# Substitutions in a minibinder against an Austropuccinia psidii RNase H-like domain

A histidine flanked by leucines and glutamates marked one end of a largely helical site on the target, the reverse transcriptase RNase H-like domain-containing protein of Austropuccinia psidii MF-1.

Target sequence: MKISLKKCNFGQEEVLALGHKLSGLGLAIDQNKVAAVLQKPVPKSIKEMQYLLGFASYYRNQIQNFSHITSSLYRLCSKDVVFEITKERRDAYERIKHELTNAPVLILPNFELPFNLYIDAACSQGLEAALHQRQIVDGEPREGVICYMSRQLKDSEARYGATQTECLYLVWALEKLHYYLEGAFFEVYTDCTALKSLLNMKTTNR

Starting 81-residue minibinder: MMLWDLFGAALDLLLELNKENIKDEDILKRIEDAIQEAKDSVEEVLKIDKSGSSGSAAKRAYYLGKMDNAVDKVVDLILNQ

The two are predicted to dock like this:
Amino acid sequence: MKISLKKCNFGQEEVLALGHKLSGLGLAIDQNKVAAVLQKPVPKSIKEMQYLLGFASYYRNQIQNFSHITSSLYRLCSKDVVFEITKERRDAYERIKHELTNAPVLILPNFELPFNLYIDAACSQGLEAALHQRQIVDGEPREGVICYMSRQLKDSEARYGATQTECLYLVWALEKLHYYLEGAFFEVYTDCTALKSLLNMKTTNR
Amino acid sequence: MMLWDLFGAALDLLLELNKENIKDEDILKRIEDAIQEAKDSVEEVLKIDKSGSSGSAAKRAYYLGKMDNAVDKVVDLILNQ
Repeated sequence: MKISLKKCNFGQEEVLALGHKLSGLGLAIDQNKVAAVLQKPVPKSIKEMQYLLGFASYYRNQIQNFSHITSSLYRLCSKDVVFEITKERRDAYERIKHELTNAPVLILPNFELPFNLYIDAACSQGLEAALHQRQIVDGEPREGVICYMSRQLKDSEARYGATQTECLYLVWALEKLHYYLEGAFFEVYTDCTALKSLLNMKTTNR
Repeated sequence: MMLWDLFGAALDLLLELNKENIKDEDILKRIEDAIQEAKDSVEEVLKIDKSGSSGSAAKRAYYLGKMDNAVDKVVDLILNQ
């Protein structure tokens, strides 16, 4: 792996590496890397679609609801599905291009401050989670996104009830985000009151 | 609250929520064993982190992999009921 420190001067505000732009504002998608892909028409074959999905998936931590947005396109690549670009699939493709161009700048974590973990079971097509943090930037309180997580539900997982699904999401989110959460204070936000009751959920320091 | 205490509690809850649907005693035992394996693997990671040894990165990755595999086993066993 090679890091390019383009314009790495004292006081310089950005570094480009691995398809991202790191600056004092945080981590953003490198628009130069996505530009050629964004100029292409909607994929016309399974191979072209798989390439697009692989490219977009590299940036999934910056795209809220990634699994929901891409679900119809992933289904198009399934073995038993006729390749057809429906309105739904064209809309999903255009949505991906929009998100790659307009994704928010992710803030860098401050491990001295608490994290907020949001889990959303309302999206039945997959796990959706967001890790946030409230920081003081230039004397002003700001809450920003550190990363998004998503994955599609397996067919077997789709048979779960709402509480079981939320519990599965909690297990997955804690497992995948342990880098951020281990040794840190954090709160978990969920709409599932049954899950809160059953776990006697207490956020760290509450 | 420690991350891994909540993780263990969430695994226990996942089993409890599905216990009524698990009629085979051997399958229930396998799920319980897999949950314990995940918890044991986490304990090994925590021991490594407390020691501070820089030469233990591969051992840490091994136990995180064991934890991942154990969680997958729990989910697969529950879902195949």

Binder helix 1 lay along target residues C167, L170, V171 and L174, while helix 3 reached from H178 and E182 to Y160. All structures were computed, and the consequences of substitutions were inferred from predictions rather than measured. Each mutant was built on and compared with the reference, the best design up to that point.

## L3→F and G65→A

Predicted affinity rose with L3→F and G65→A. Binder F3 nestled against the same target residues as the leucine had: L174, H178, L181, E182 and F186. Position 65, in helix 3, stayed off the interface, although alanine generally stabilizes helices relative to glycine. The contacts did not reveal which change mattered, and both were carried forward.

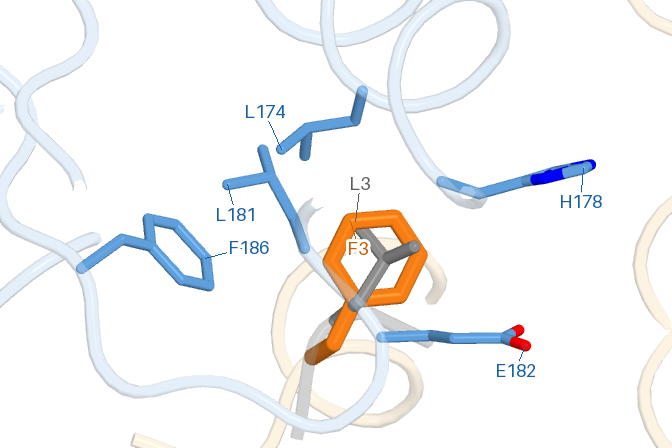
L3→F beside target L174, H178 and F186, with the old side chain gray, the new one orange and target residues blue. These views use one predicted model apiece and draw its polar contacts as dashes; a bond that most other predictions lack is treated as absent in the text.

## A10→I and V71→R

Combining A10→I with V71→R lowered predicted affinity sharply. In the reference, binder A10 rested on target L170 and binder V71 on E175. The mutant could not be placed reliably on the target, so crowding by the larger side chains remained only a possible explanation.

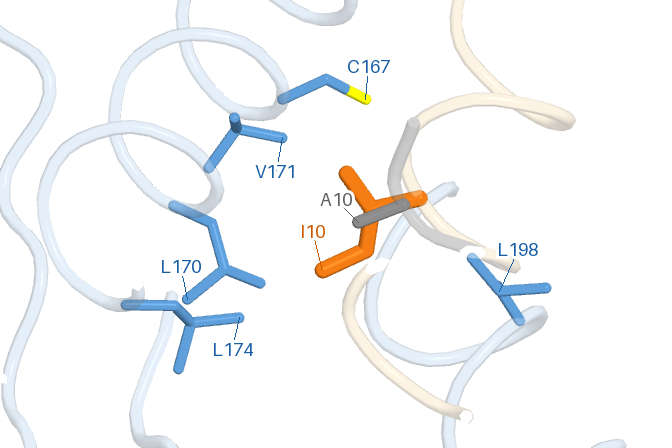
A10→I with target C167, L170, V171 and L174.

## F3→L and R60→N

The pair F3→L and R60→N was expected to reduce affinity. Leucine kept all the target partners of F3, whereas the short, neutral N60 gave up helix 3's salt bridge to target E182. That loss was the likelier cause, though it was not tested alone.

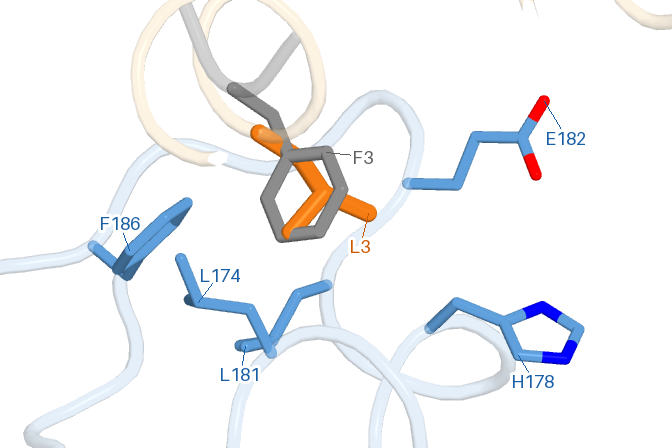
F3→L among target L174, H178, L181, E182 and F186.

## A9→S and K50→A

Predicted affinity hardly moved with A9→S and K50→A. Binder residue 9 only grazed target L198 as either alanine or serine, and position 50 in helix 2 had no lasting contact in either form. Neither substitution was retained.

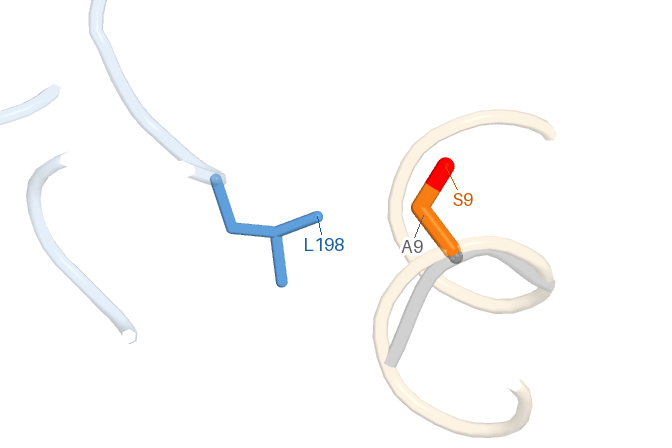
A9→S near target L198.

## V71→A and Q81→R

The V71→A and Q81→R mutant roughly matched the reference in predicted affinity and was set aside. The smaller A71 still reached target E175. The binder's terminal glutamine had skimmed R159 and Y160; arginine instead paired with target E157 but approached the positive R151 and K154, so attraction and repulsion may have cancelled.

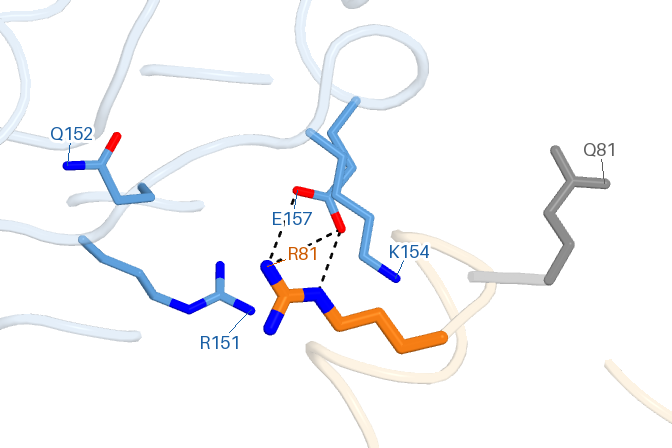
Q81→R near target R151, K154 and E157, with the old binder laid onto the new pose.

## F3→Y and V75→Y

A steep fall in predicted affinity followed F3→Y and V75→Y. Both tyrosines preserved the earlier packing and hydrogen-bonded to the target backbone, Y3 at L174 and Y75 at W172. Y75 also reached target V171, while binder W4 lost H178. The contacts did not readily explain the fall; fitting extra bulk and hydroxyl groups against a nonpolar surface may have been costly.

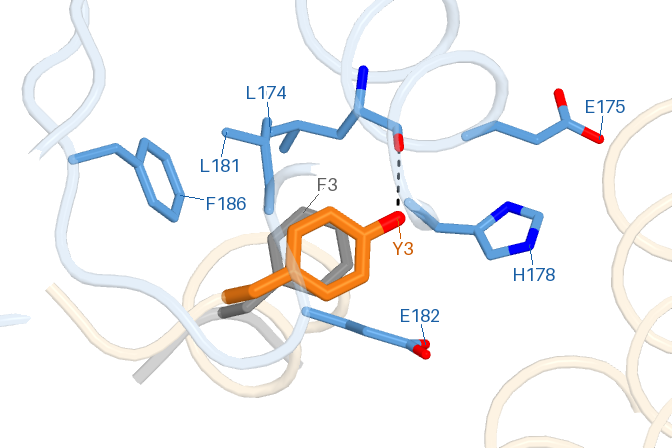
F3→Y beside target L174, H178 and F186.

## L6→G and N80→Q

Together, L6→G and N80→Q were expected to reduce affinity greatly. Glycine removed binder L6's packing against target L174, F186 and L199, and nearby binder A10 lost L170. N80 had merely brushed target K154, and Q80 found no steady partner. The lost leucine, perhaps with a loosened helix 1, probably dominated.

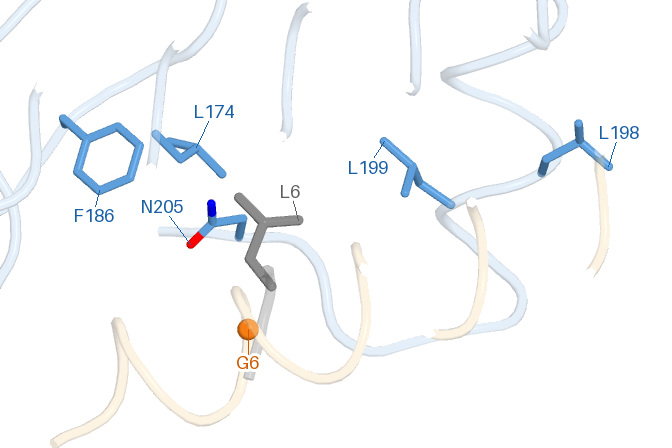
L6→G opposite target L174, F186 and L199.

## N18→S and A57→S

N18→S with A57→S was expected to enhance affinity. Binder N18 had scarcely reached target Y160 and Q164, but the shorter serine hydrogen-bonded to Q164. Position 57 stayed out of contact. Elsewhere, binder F7 gained target V171 and binder D68 formed a salt bridge with K176. The new hydrogen bond plausibly contributed, and this mutant became the reference.

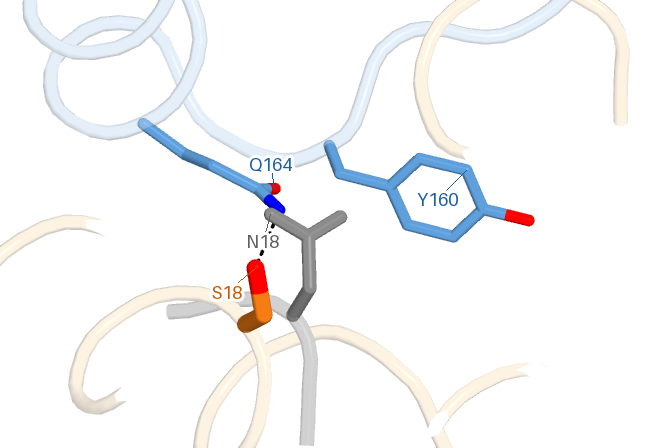
N18→S near target Y160 and Q164.

## M2→S and A9→D

Introducing M2→S and A9→D left predicted affinity essentially unchanged. Binder residue 2 had no steady contact before or after, and D9 only just reached target L199. Both helix 1 positions appeared tolerant of polar side chains, and the reference stood.

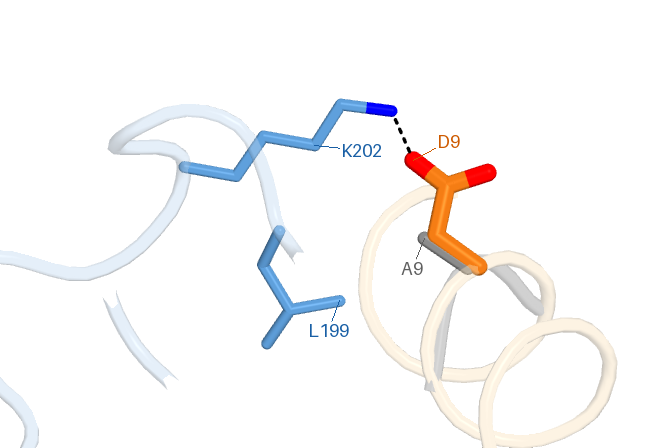
A9→D near target L199 and K202.

## A9→K, L13→K and D72→N

Predicted affinity held level with A9→K, L13→K and D72→N, which were not kept. Binder K9 grazed target L198, while K13 retained C167 but lost the leucine's contacts with L198 and L199. At binder position 72, a salt bridge to target K176 became a hydrogen bond. Lysine's long aliphatic stem may have partly stood in for leucine.

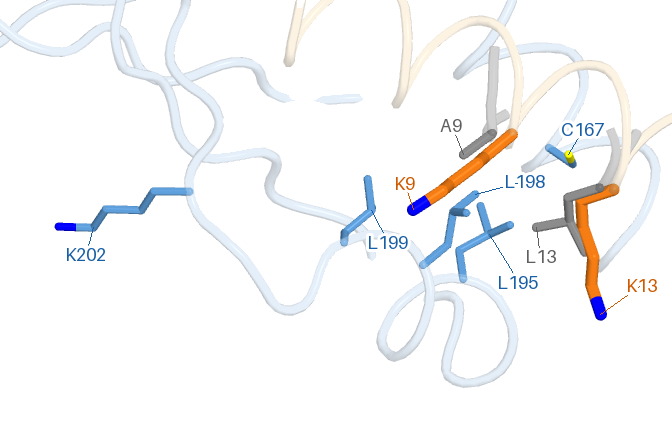
L13→K and A9→K with target C167, L198 and L199.

## F3→R and W4→Q

With F3→R and W4→Q, predicted affinity fell. Binder R3 still touched target L181 and E182 but lost L174, H178 and F186, and Q4 abandoned the tryptophan's contacts with H178 and E182. Exchanging both rings for polar side chains probably left this patch poorly covered.

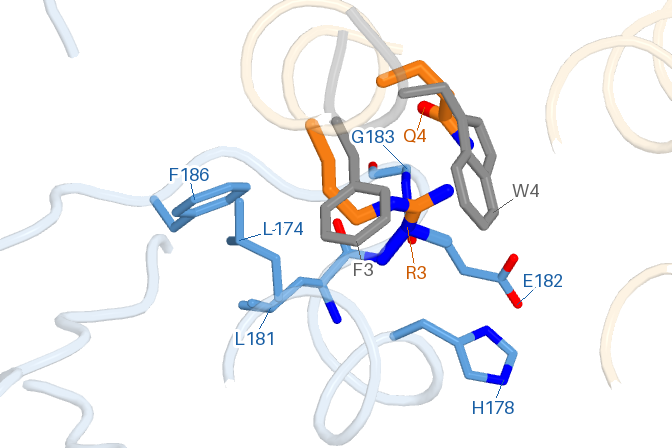
F3→R and W4→Q beside target L174, H178, E182 and F186.

## F3→L, S41→A and K50→N

The combination of F3→L, S41→A and K50→N made little difference to predicted affinity and was not adopted. Leucine again reproduced the contacts of F3, and both helix 2 positions remained off the target. This suggested that R60→N had driven the earlier decline seen alongside F3→L.

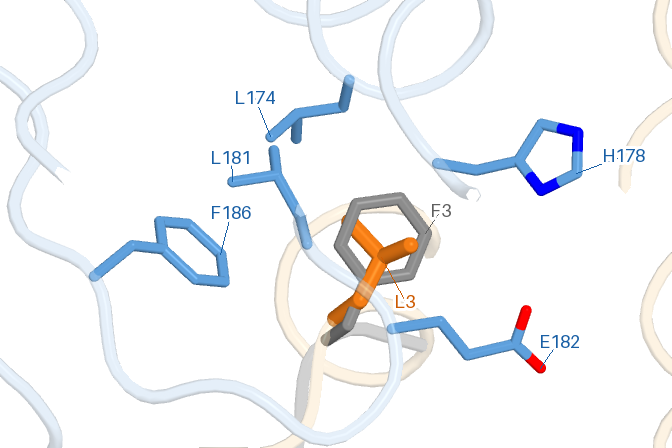
F3→L facing target L174, L181 and F186.

## F3→T and L79→Y

Predicted affinity dropped substantially with F3→T and L79→Y. Binder T3 hydrogen-bonded to the backbone of target L181 but lost L174, H178 and E182. Binder Y79 kept L168 but traded target L127 and L153 for packing on S156, E157 and Y160 and a hydrogen bond to Q164. Lost nonpolar packing at either end could have been responsible.

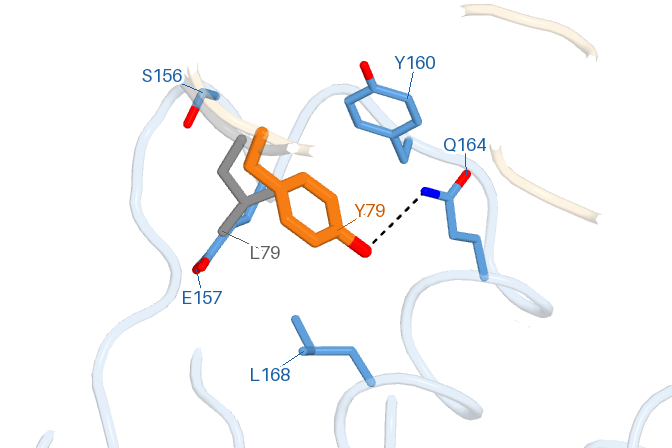
L79→Y near target S156, Y160 and Q164, with the old binder laid onto the new pose.

## F3→L, N21→D and D68→I

No appreciable shift in predicted affinity accompanied F3→L, N21→D and D68→I. Binder L3 kept the partners of F3, and D21 touched target Q164 without the former hydrogen bond. I68 shed both a salt bridge to target K176 and a repulsion from E175, possibly an even trade. The reference was retained.

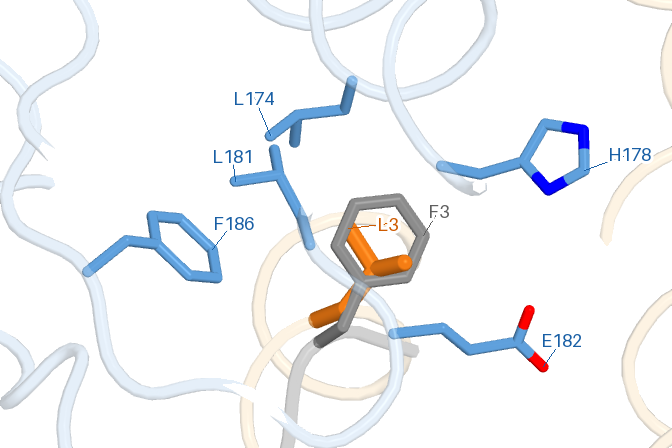
F3→L against target H178, L181, E182 and F186.

## M1→G, M67→R and L79→F

The substitutions M1→G, M67→R and L79→F raised predicted affinity. G1 lost the methionine's contacts with target T203 and T204. Binder R67 stayed against E175 and added packing and a hydrogen bond to target H178. Binder F79 lost a backbone hydrogen bond to S156 but kept target L127, L153 and L168, and now also packed against S156, A158, T165 and Y169. Fuller occupation of this pocket or the bond to H178 may have helped; all three changes were carried forward.

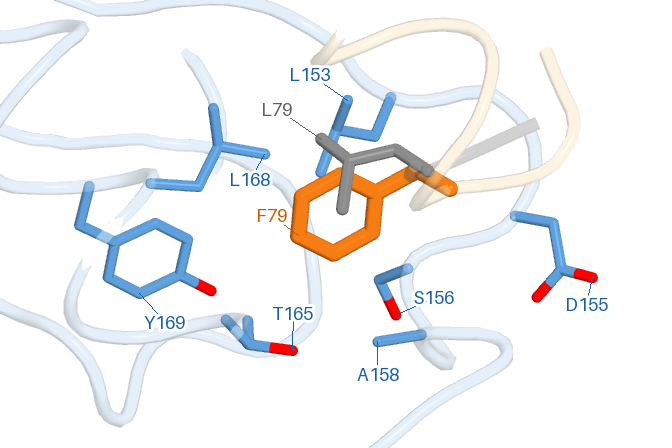
L79→F among target L153, T165, L168 and Y169.

## L14→Y and I27→F

Predicted affinity remained about the same with L14→Y and I27→F, and neither was kept. Binder Y14 retained target L168 and exchanged C167 for packing and a hydrogen bond with Y160, while position 27 lost its marginal contacts. The salt bridge to target E182 passed from binder R60 to R67. These exchanges apparently balanced.

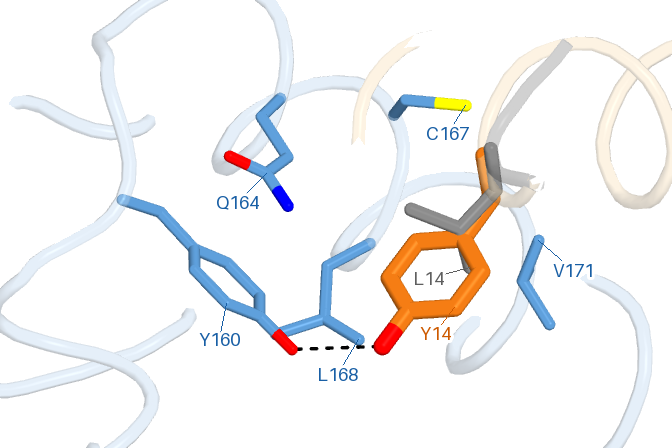
L14→Y beside target Y160, C167 and L168.

## Final design and target preferences

The best design combined M1→G, L3→F, N18→S, A57→S, G65→A, M67→R and L79→F, and its predicted affinity was far above that of the start.

Final sequence: GMFWDLFGAALDLLLELSKENIKDEDILKRIEDAIQEAKDSVEEVLKIDKSGSSGSSAKRAYYLAKRDNAVDKVVDLIFNQ

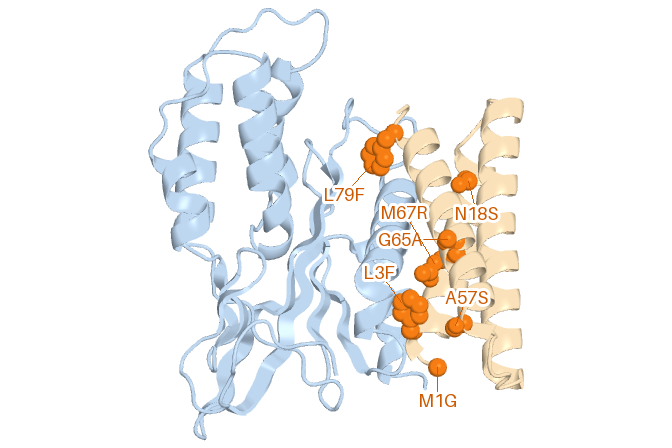
The final complex, with the target pale blue, the binder pale orange and side chains that differ from the start as orange spheres.

Although substitutions were never tested singly, the predictions favored nonpolar coverage at both ends of the site. Around target L174, H178 and F186, this meant phenylalanine or leucine at binder position 3, tryptophan at 4 and leucine at 6. Around target L127, L153 and L168, it meant valine at 75 and phenylalanine at 79. The favored polar partners were serine at 18 for target Q164, and arginines at 60 and 67 for E182 and H178.

Binder positions 2, 9, 41 and 50 tolerated change. The predictions disfavored designs with glycine at 6, polar side chains at 3 and 4, asparagine at 60, tyrosine at 3, 75 or 79, or added bulk at 10 and 71 together, and new hydrogen bonds did not appear to make up for disturbed nonpolar packing.